Substitutions in a nanobody against a ribosomal protein N-acetylase

The starting design is a 123-residue nanobody modelled against an acetyltransferase, a ribosomal protein N-acetylase from Hyphomicrobiales. It lies along one target helix and reaches past it with CDR3. All structures and binding changes here come from computer prediction, and none is measured.

Target sequence: MSIELRDASLSDLAGCHRCLDDVAREGRWLSRLGAPPLERYTAFVAGLREANAPQVVAVDREVVGWCDIAPDASPVRAHVGSLGMGLIASHRGQGLGQRLLTLALERARQRGLERIELSVLHDNAPARALYERLGFQIEGRRRRDWKRDGLYRDSILMALDLGAG

Starting design: QVQLVESGGGLVQAGGSLRLSCAASGATSSIDYMTWFRQAPGKEREFVAAVNARTGRSTYLPSVKGRFTISRDNAKNTVYLQMSSLKPEDTAVYYCGGFSRGKNSRFYDIGYWGQGTQVTVSS

Predicted structure:
């Protein structure tokens, strides 16, 4: 079974939105509990394309995972990108996340980004392990950053230095 | 707050042209992207075009690329959609949208919409 990793196109918009929504609704991996409405997600993707930002997908007949790196809008942070990624449940635990992240980071270097930031829920052990393997380092912790049904979770702030271009 | 007002819609024959305008007022400096969406009867809103408020770079729905041009006039806080080679399939209400990032979000969760302007393309 061959899983394709490639740059996203606008034809992937619905598949990426579905993946984000599926992962978010599990209530375990992402700080969001569902994808934004399709129109606002579409605006986000249009912004990535305008910025020539990394957006890669994993495809197994359908989109099964994504990784995007959105450049910061501030002129004093133009060298910085913000990372988001996920895989649907059936495609986890097979090394696909590392392949997807590696491709996205390659695109980020080509784009001239120098620093990649992310936040991850403190108890998302698989994602934290992946980010550490790829060289991300912890820069902070936002305590009680997330609350639902009386349960608190923290956000771990991580970054990867790609070096000056 | 941001207010968006579209104008320039109307009835036009296939092959014709129209220019839509979206005048923005209020706290417009917070807007990262200005967009056009459209909605045909019985269908979901569809992305048409977007322009970065700072750089002027644009992105288009593939089916309109080459026929539609989004542009901006920062002095007038106005975004335009120049439409040419119009087809009956372009018939829709066209909405101007303005988006900025939400608090603690990578997505454009803060959005403003105009009331829409009707474009009707007759065959």
């Amino acid at each position: 079974m061959s899983i394709e990793l490639r740059d996203a196109s606008l034809s992937d918009l619905a598949g990426c939105h579905r993946c984000l929504d599926d992962v978010a609704r599990e209530g375990r991996w992402l700080s969001r509990l569902g994808a934004p409405p399709l129109e606002r997600y579409t605006a986000f993707v249009a912004g990535l394309r305008e910025a020539n930002a990394p957006q890669v997908v994993a495809v197994d007949r359908e989109v099964v995972g994504w990784c995007d790196i959105a450049p910061d809008a501030s002129p004093v942070r133009a060298h910085v990108g913000s990372l988001g990624m996920g895989l649907i449940a059936s495609h986890r635990g097979q090394g696909l996340g590392q392949r997807l992240l590696t491709l996205a980071l390659e695109r980020a270097r080509q784009r001239g980004l120098e620093r990649i930031e992310l936040s991850v829920l403190h108890d998302n052990a698989p994602a934290r392990a992946l980010y550490e393997r790829l060289g991300f380092q912890i820069e902070g912790r936002r305590r009680r950053d997330w609350k639902r049904d009386g349960l608190y979770r923290d956000s771990i702030l991580m970054a990867l230095d790609l070096g000056a271009g | 707050q941001v207010q968006l007002v579209e104008s320039g819609g109307g009835l036009v024959q296939a092959g014709g042209s129209l220019r839509l305008s979206c005048a923005a007022s209020g706290a417009t400096s917070s807007i990262d992207y200005m967009t056009w969406f459209r909605q045909a009867p019985g269908k979901e809103r569809e992305f048409v075009a977007a322009v970065n408020a700072r750089t002027g770079r644009s992105t288009y729905l593939p089916s309109v690329k080459g026929r539609f041009t989004i542009s901006r006039d920062n002095a007038k806080n106005t975004v335009y959609l120049q439409m040419s080679s119009l087809k009956p399939e372009d018939t829709a209400v066209y909405y101007c949208g303005g988006f900025s990032r939400g608090k603690n979000s990578r997505f454009y969760d803060i959005g403003y919409w105009g009331q829409g302007t009707q474009v009707t393309v007759s065959s």

Numbering runs sequentially along each chain and follows no antibody scheme. At one end of the helix, the binder's framework residues F37, F47 and W113 cover target E39, T42 and A46. At the other, binder Y33 in CDR1 and N52, T55, R57 and T59 in CDR2 gather around target E50. In CDR3, F107 and Y108 lie against a largely hydrophobic patch, while R106 and D109 form salt bridges with target D68 and R32, respectively. Each step is made from the working design, meaning the best so far, and compared with it.

1. The R57→G + S105→D variant is predicted to engage the target more strongly than the starting design. Glycine gives up the arginine's packing against target E50, and binder T59 now leans on that glutamate while losing its hydrogen bond to the backbone of target A46. In CDR3, D105 turns a faint contact with target R32 into a salt bridge. Either substitution could be responsible, and both are carried forward.

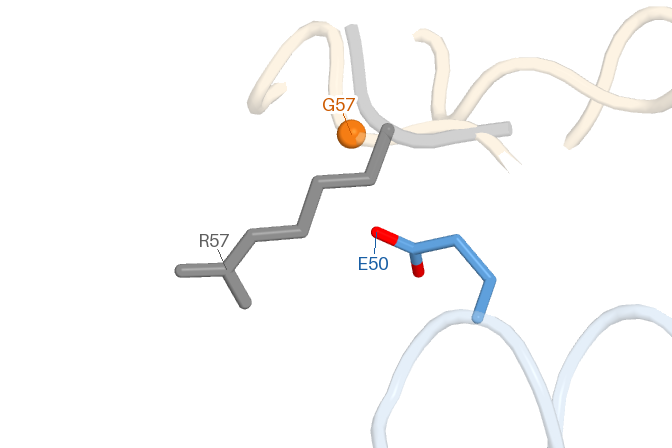
R57→G beside target E50, with the old side chain gray, the new one orange and target residues blue. Only one of the repeated predictions is pictured each time, with dashes for its possible hydrogen bonds; a bond that most other predictions lack is treated as absent in the text.

2. For predicted binding, Y33→R is neutral. The tyrosine rests on target G47 and E50, hydrogen bonding to the backbone of the first and to the glutamate. Arginine keeps the G47 packing and forms a salt bridge with E50. This looks like an even trade of polar contacts, and the working design stays as it is.

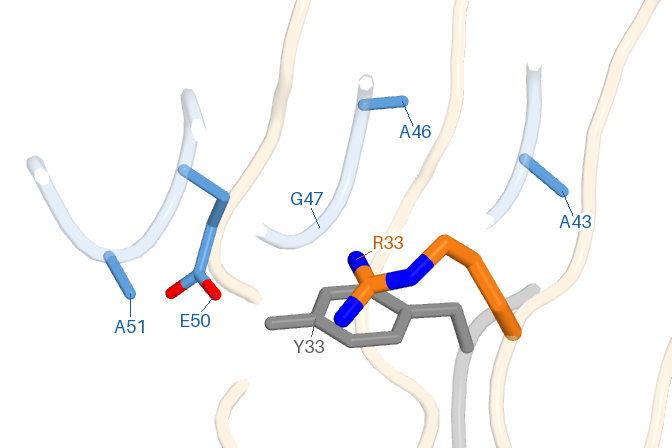
Y33→R with target A43, A46, G47, E50 and A51.

3. The Y33→R + I110→K variant performs better than the working design in the prediction. R33 again pairs with target E50, binder F99 gains packing on target E39, and binder D109 loses its salt bridge to target R32. Since Y33→R alone is neutral, the gain appears to come from K110, at least alongside R33. Its own contacts don't explain why, as both isoleucine and lysine only graze target R40. Both substitutions are kept.

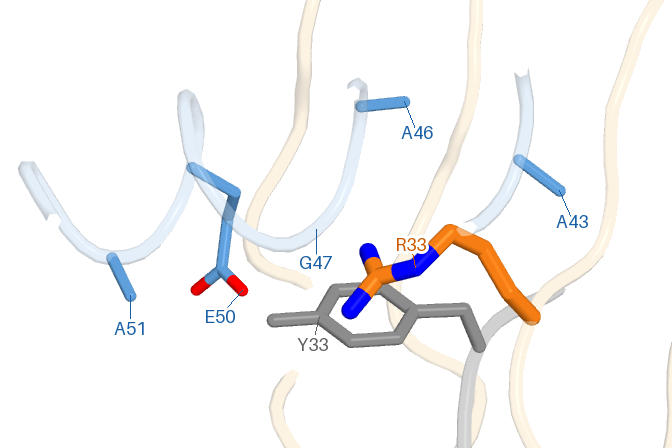
The Y33→R part of the pair, with target A43, A46, G47, E50 and A51.

4. With D109→S + G111→P, the modelled complex seems just as tightly bound. Binder position 109 loses its backbone hydrogen bond to target R40, while proline at 111 settles against that arginine, which glycine hardly reaches. The loss and gain may cancel, and neither substitution is kept.

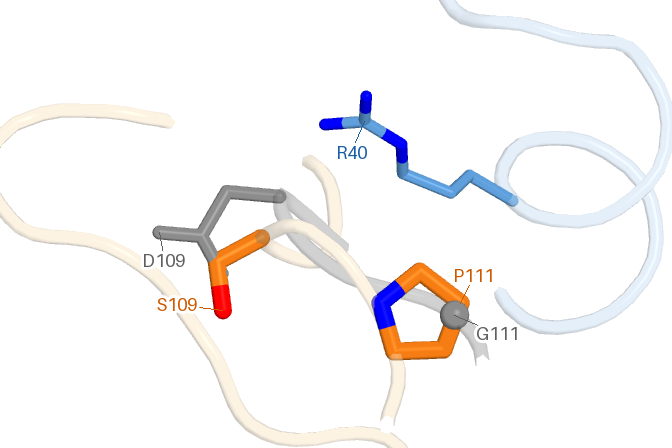
D109→S + G111→P around target R40.

5. Introduce D109→G and you get a decline in predicted binding. The backbone hydrogen bond to target R40 goes again, as does binder N52's bond to target E50. Glycine may leave CDR3 too flexible, and this time there is no new proline contact that might compensate. D109 stays.

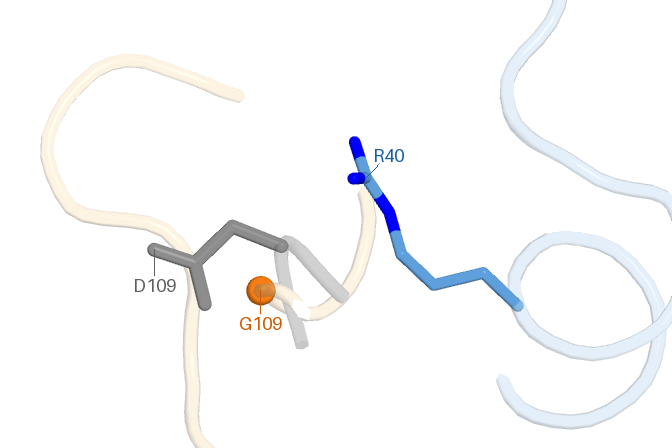
D109→G next to target R40.

6. The T59→W variant is expected to engage the target less strongly than the working design. In CDR2, threonine packs against target A46 and R49 and hydrogen bonds to the A46 backbone. Tryptophan extends the packing to target E50, but that hydrogen bond disappears, along with binder N52's bond to E50. The large ring probably crowds this polar cluster, and T59 is retained.

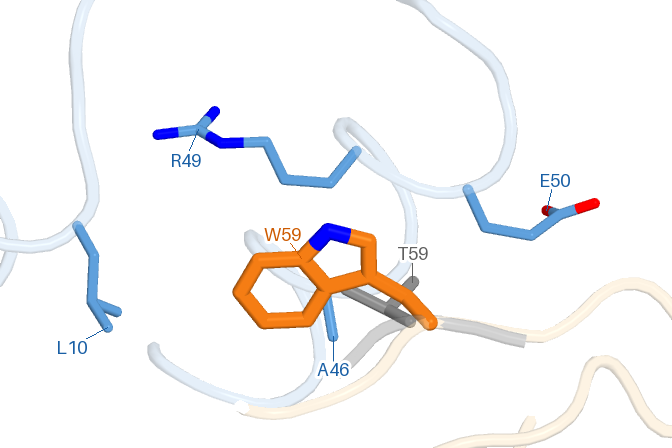
T59→W with target L10, A46, R49 and E50.

7. For computed binding, R33→N + T35→M is strongly detrimental. In CDR1, methionine adds packing on target A43, but the short, neutral asparagine scarcely reaches the helix and loses the salt bridge to target E50. Binder T59 also loses its bond to the backbone of target A46. The damage can't be assigned to one substitution, and both are dropped.

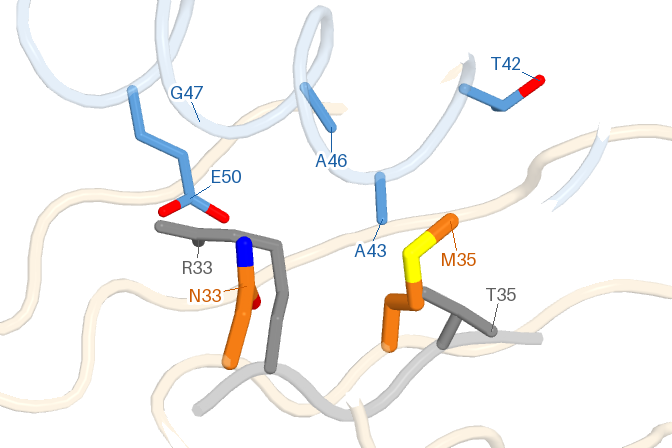
R33→N + T35→M with target T42, A43, A46, G47 and E50.

8. The R33→K variant is predicted to perform far worse than the working design. Lysine keeps the positive charge, yet it lies against target A43 and no longer pairs with target E50. Arginine's longer reach and broad guanidinium group may fit this spot better. Charge alone is evidently not enough, and R33 stays.

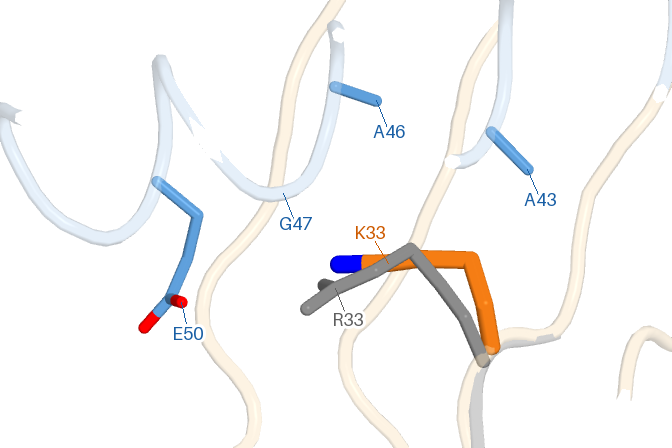
R33→K with target A43, A46, G47 and E50.

9. With G57→S, the modelled complex seems much more loosely bound. Serine gains packing and a hydrogen bond with target E50, which glycine only brushes, while binder T59 loses its packing on target A46. These contacts don't account for so large a drop. One possibility is that CDR2 now favors a backbone shape that glycine adopts most easily. G57 stays.

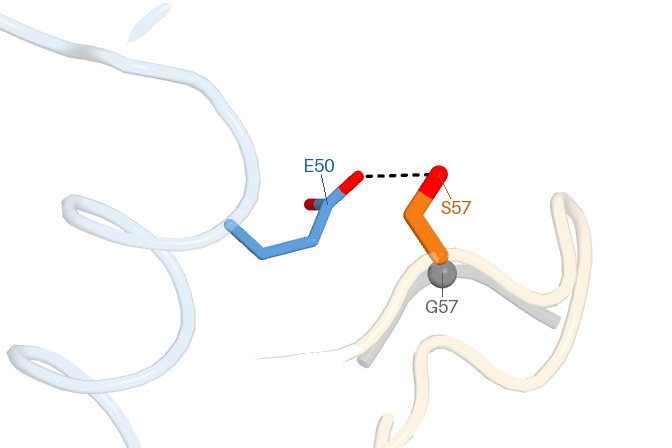
G57→S beside target E50.

10. Introduce G111→D and you get an improvement in predicted binding. Where glycine makes almost no contact, aspartate packs against target R40 and forms a salt bridge with it. Pairing opposite charges here apparently outweighs the loss of binder Y108's backbone hydrogen bond to the same arginine. D111 joins the working design.

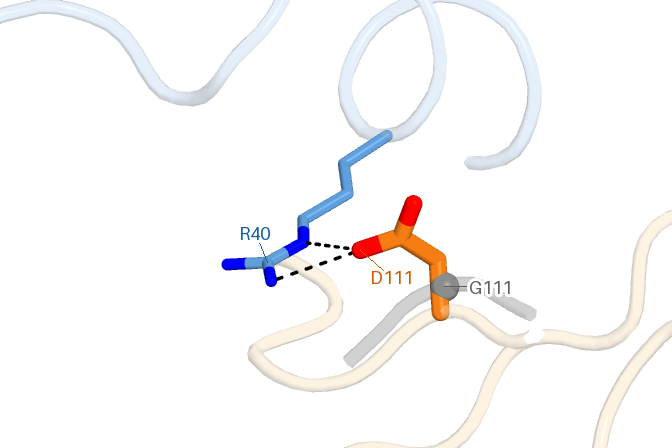
G111→D beside target R40.

11. The T59→V variant is predicted to engage the target about as strongly as the working design. Valine is close to threonine in shape but has no hydroxyl, and it trades the hydrogen bond and packing at target A46 for packing on target R49 and E50. Together with step 6, this suggests that compact size matters more here than the hydrogen bond. The working design keeps T59.

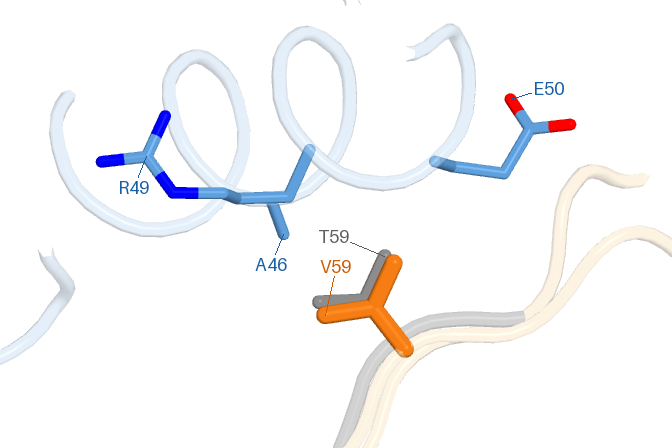
T59→V with target A46, R49 and E50.

12. For modelled binding, R33→W + N52→Y is highly detrimental. Both rings lie against target E50, but they replace a salt bridge and a hydrogen bond to it. Binder F47 and T59 also lose contacts with target A46, and binder R54 loses its hydrogen bond to the backbone of target A73. The combined bulk may displace neighbors while depriving the glutamate of polar partners. Neither substitution is kept.

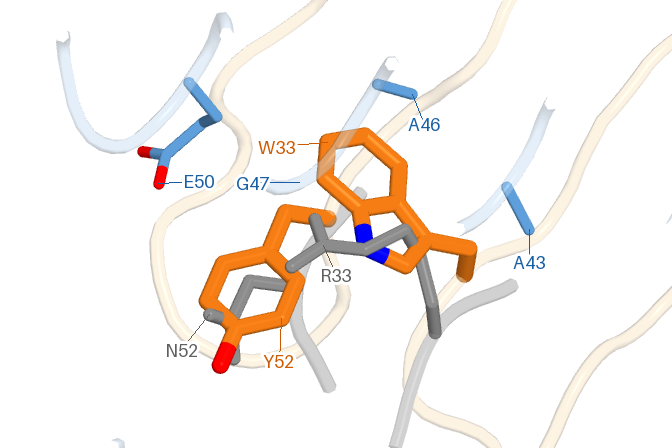
R33→W + N52→Y with target A43, A46, G47 and E50.

13. The R33→I + D105→Y variant performs on par with the working design in the prediction. Isoleucine trades the salt bridge to target E50 for packing on target A46, while binder N52 and T59 close in on the glutamate. By now binder D105 only skims target R32, and tyrosine finds no stable contact there. The salt bridge from position 33 thus seems replaceable, at least in this pair. The working design is unchanged.

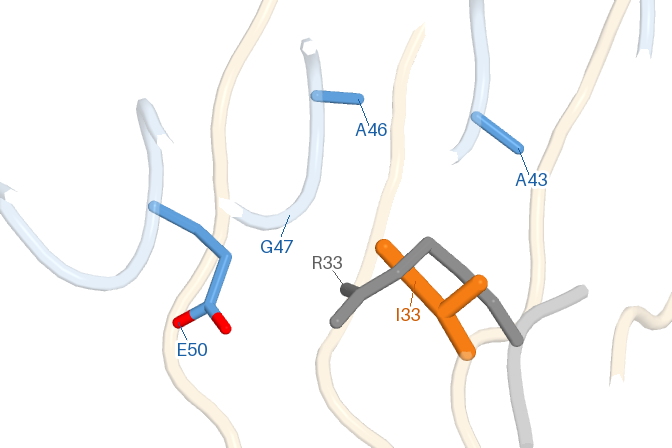
R33→I with target A43, A46, G47 and E50.

14. With R33→K + G57→D, the computed complex seems far more loosely bound. This time lysine does form a salt bridge with target E50, while its packing is on target A43 instead of G47. Aspartate puts a negative charge against that same glutamate, and binder N52 loses its hydrogen bond there. Repulsion is plausible, but lysine alone is already costly in step 8, so the aspartate's share is unclear. Both are discarded.

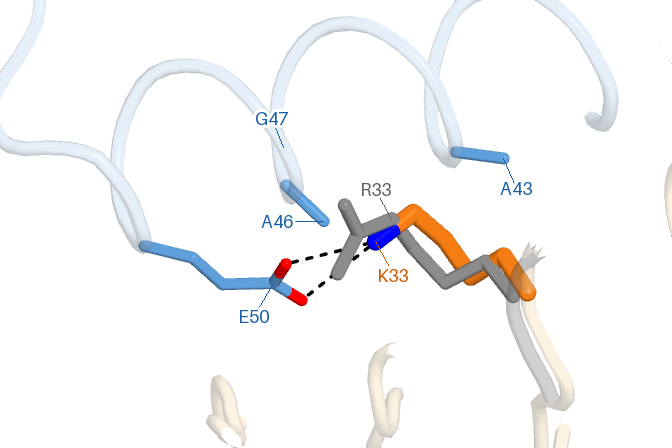
The R33→K part of the pair, with target A43, A46, G47 and E50.

15. Introduce G57→E + D111→F and you get a steep decline in predicted binding. The variant can't be placed reliably on the target, so there are no new contacts to interpret. Chemically, phenylalanine cannot keep the salt bridge to target R40, and glutamate could repel target E50. Neither is carried forward.

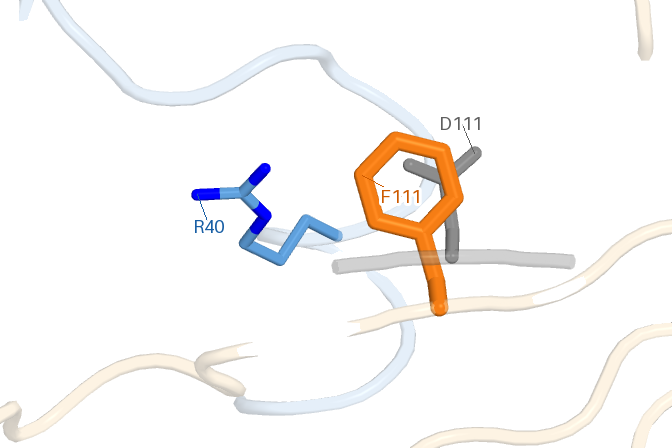
D111→F with target R40.

16. The R33→H variant is expected to engage the target less strongly than the working design. Histidine is shorter than arginine and mostly uncharged, and it only grazes target G47 and E50. Binder T59 gains a hydrogen bond to the backbone of target E50, which apparently doesn't make up for the lost packing and salt bridge. R33 stays.

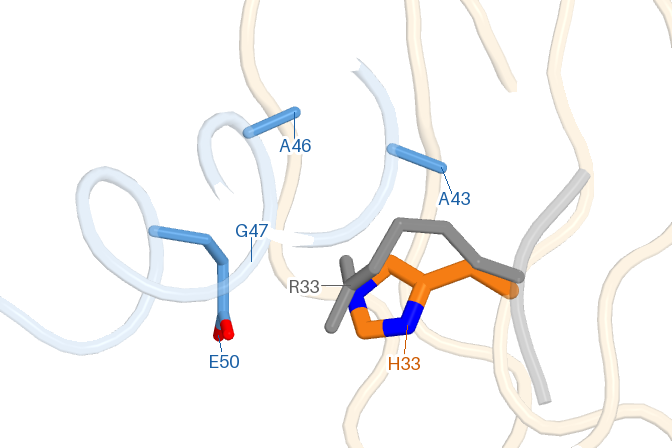
R33→H with target A43, A46, G47 and E50.

The best design overall is the one from step 10, carrying Y33→R + R57→G + S105→D + I110→K + G111→D. It is predicted to bind far better than the starting design, and its interface is modelled with confidence.

Final design: QVQLVESGGGLVQAGGSLRLSCAASGATSSIDRMTWFRQAPGKEREFVAAVNARTGGSTYLPSVKGRFTISRDNAKNTVYLQMSSLKPEDTAVYYCGGFSRGKNDRFYDKDYWGQGTQVTVSS

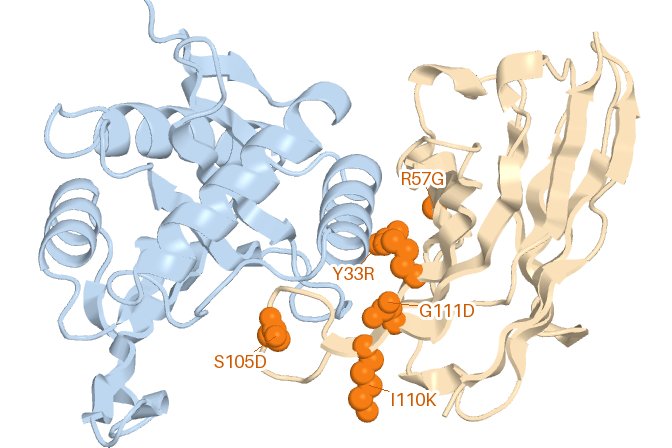
The whole final complex, with the target pale blue, the binder pale orange and the side chains that differ from the start as orange spheres.

So what does this target want? The favored design retains an aromatic core: binder F37, F47, F99, Y108 and W113 cover the helix from target E39 to A46, and binder F107 nests among target L20, R32, P36, Y41 and F44. Binder R106 anchors to target D68 and S82. None of these binder positions is varied here, so their importance is inferred from contacts.

Around that core, the predictions favor aspartate at binder 111 to pair with target R40, aspartate over glycine at binder 109, and lysine at binder 110, although that lysine makes little direct contact. Near target E50, they favor a binder with arginine at 33, a hydrogen-bonding asparagine at 52, glycine at 57 and a compact threonine or valine at 59. Tyrosine at 33 is comparable in an earlier design, as is isoleucine when paired with D105→Y.

The predictions disfavor lysine or histidine at binder 33, serine at 57 and tryptophan at 59. Acidic residues at 57, asparagine at 33 and large rings at both 33 and 52 also look risky, though that evidence comes only from paired substitutions.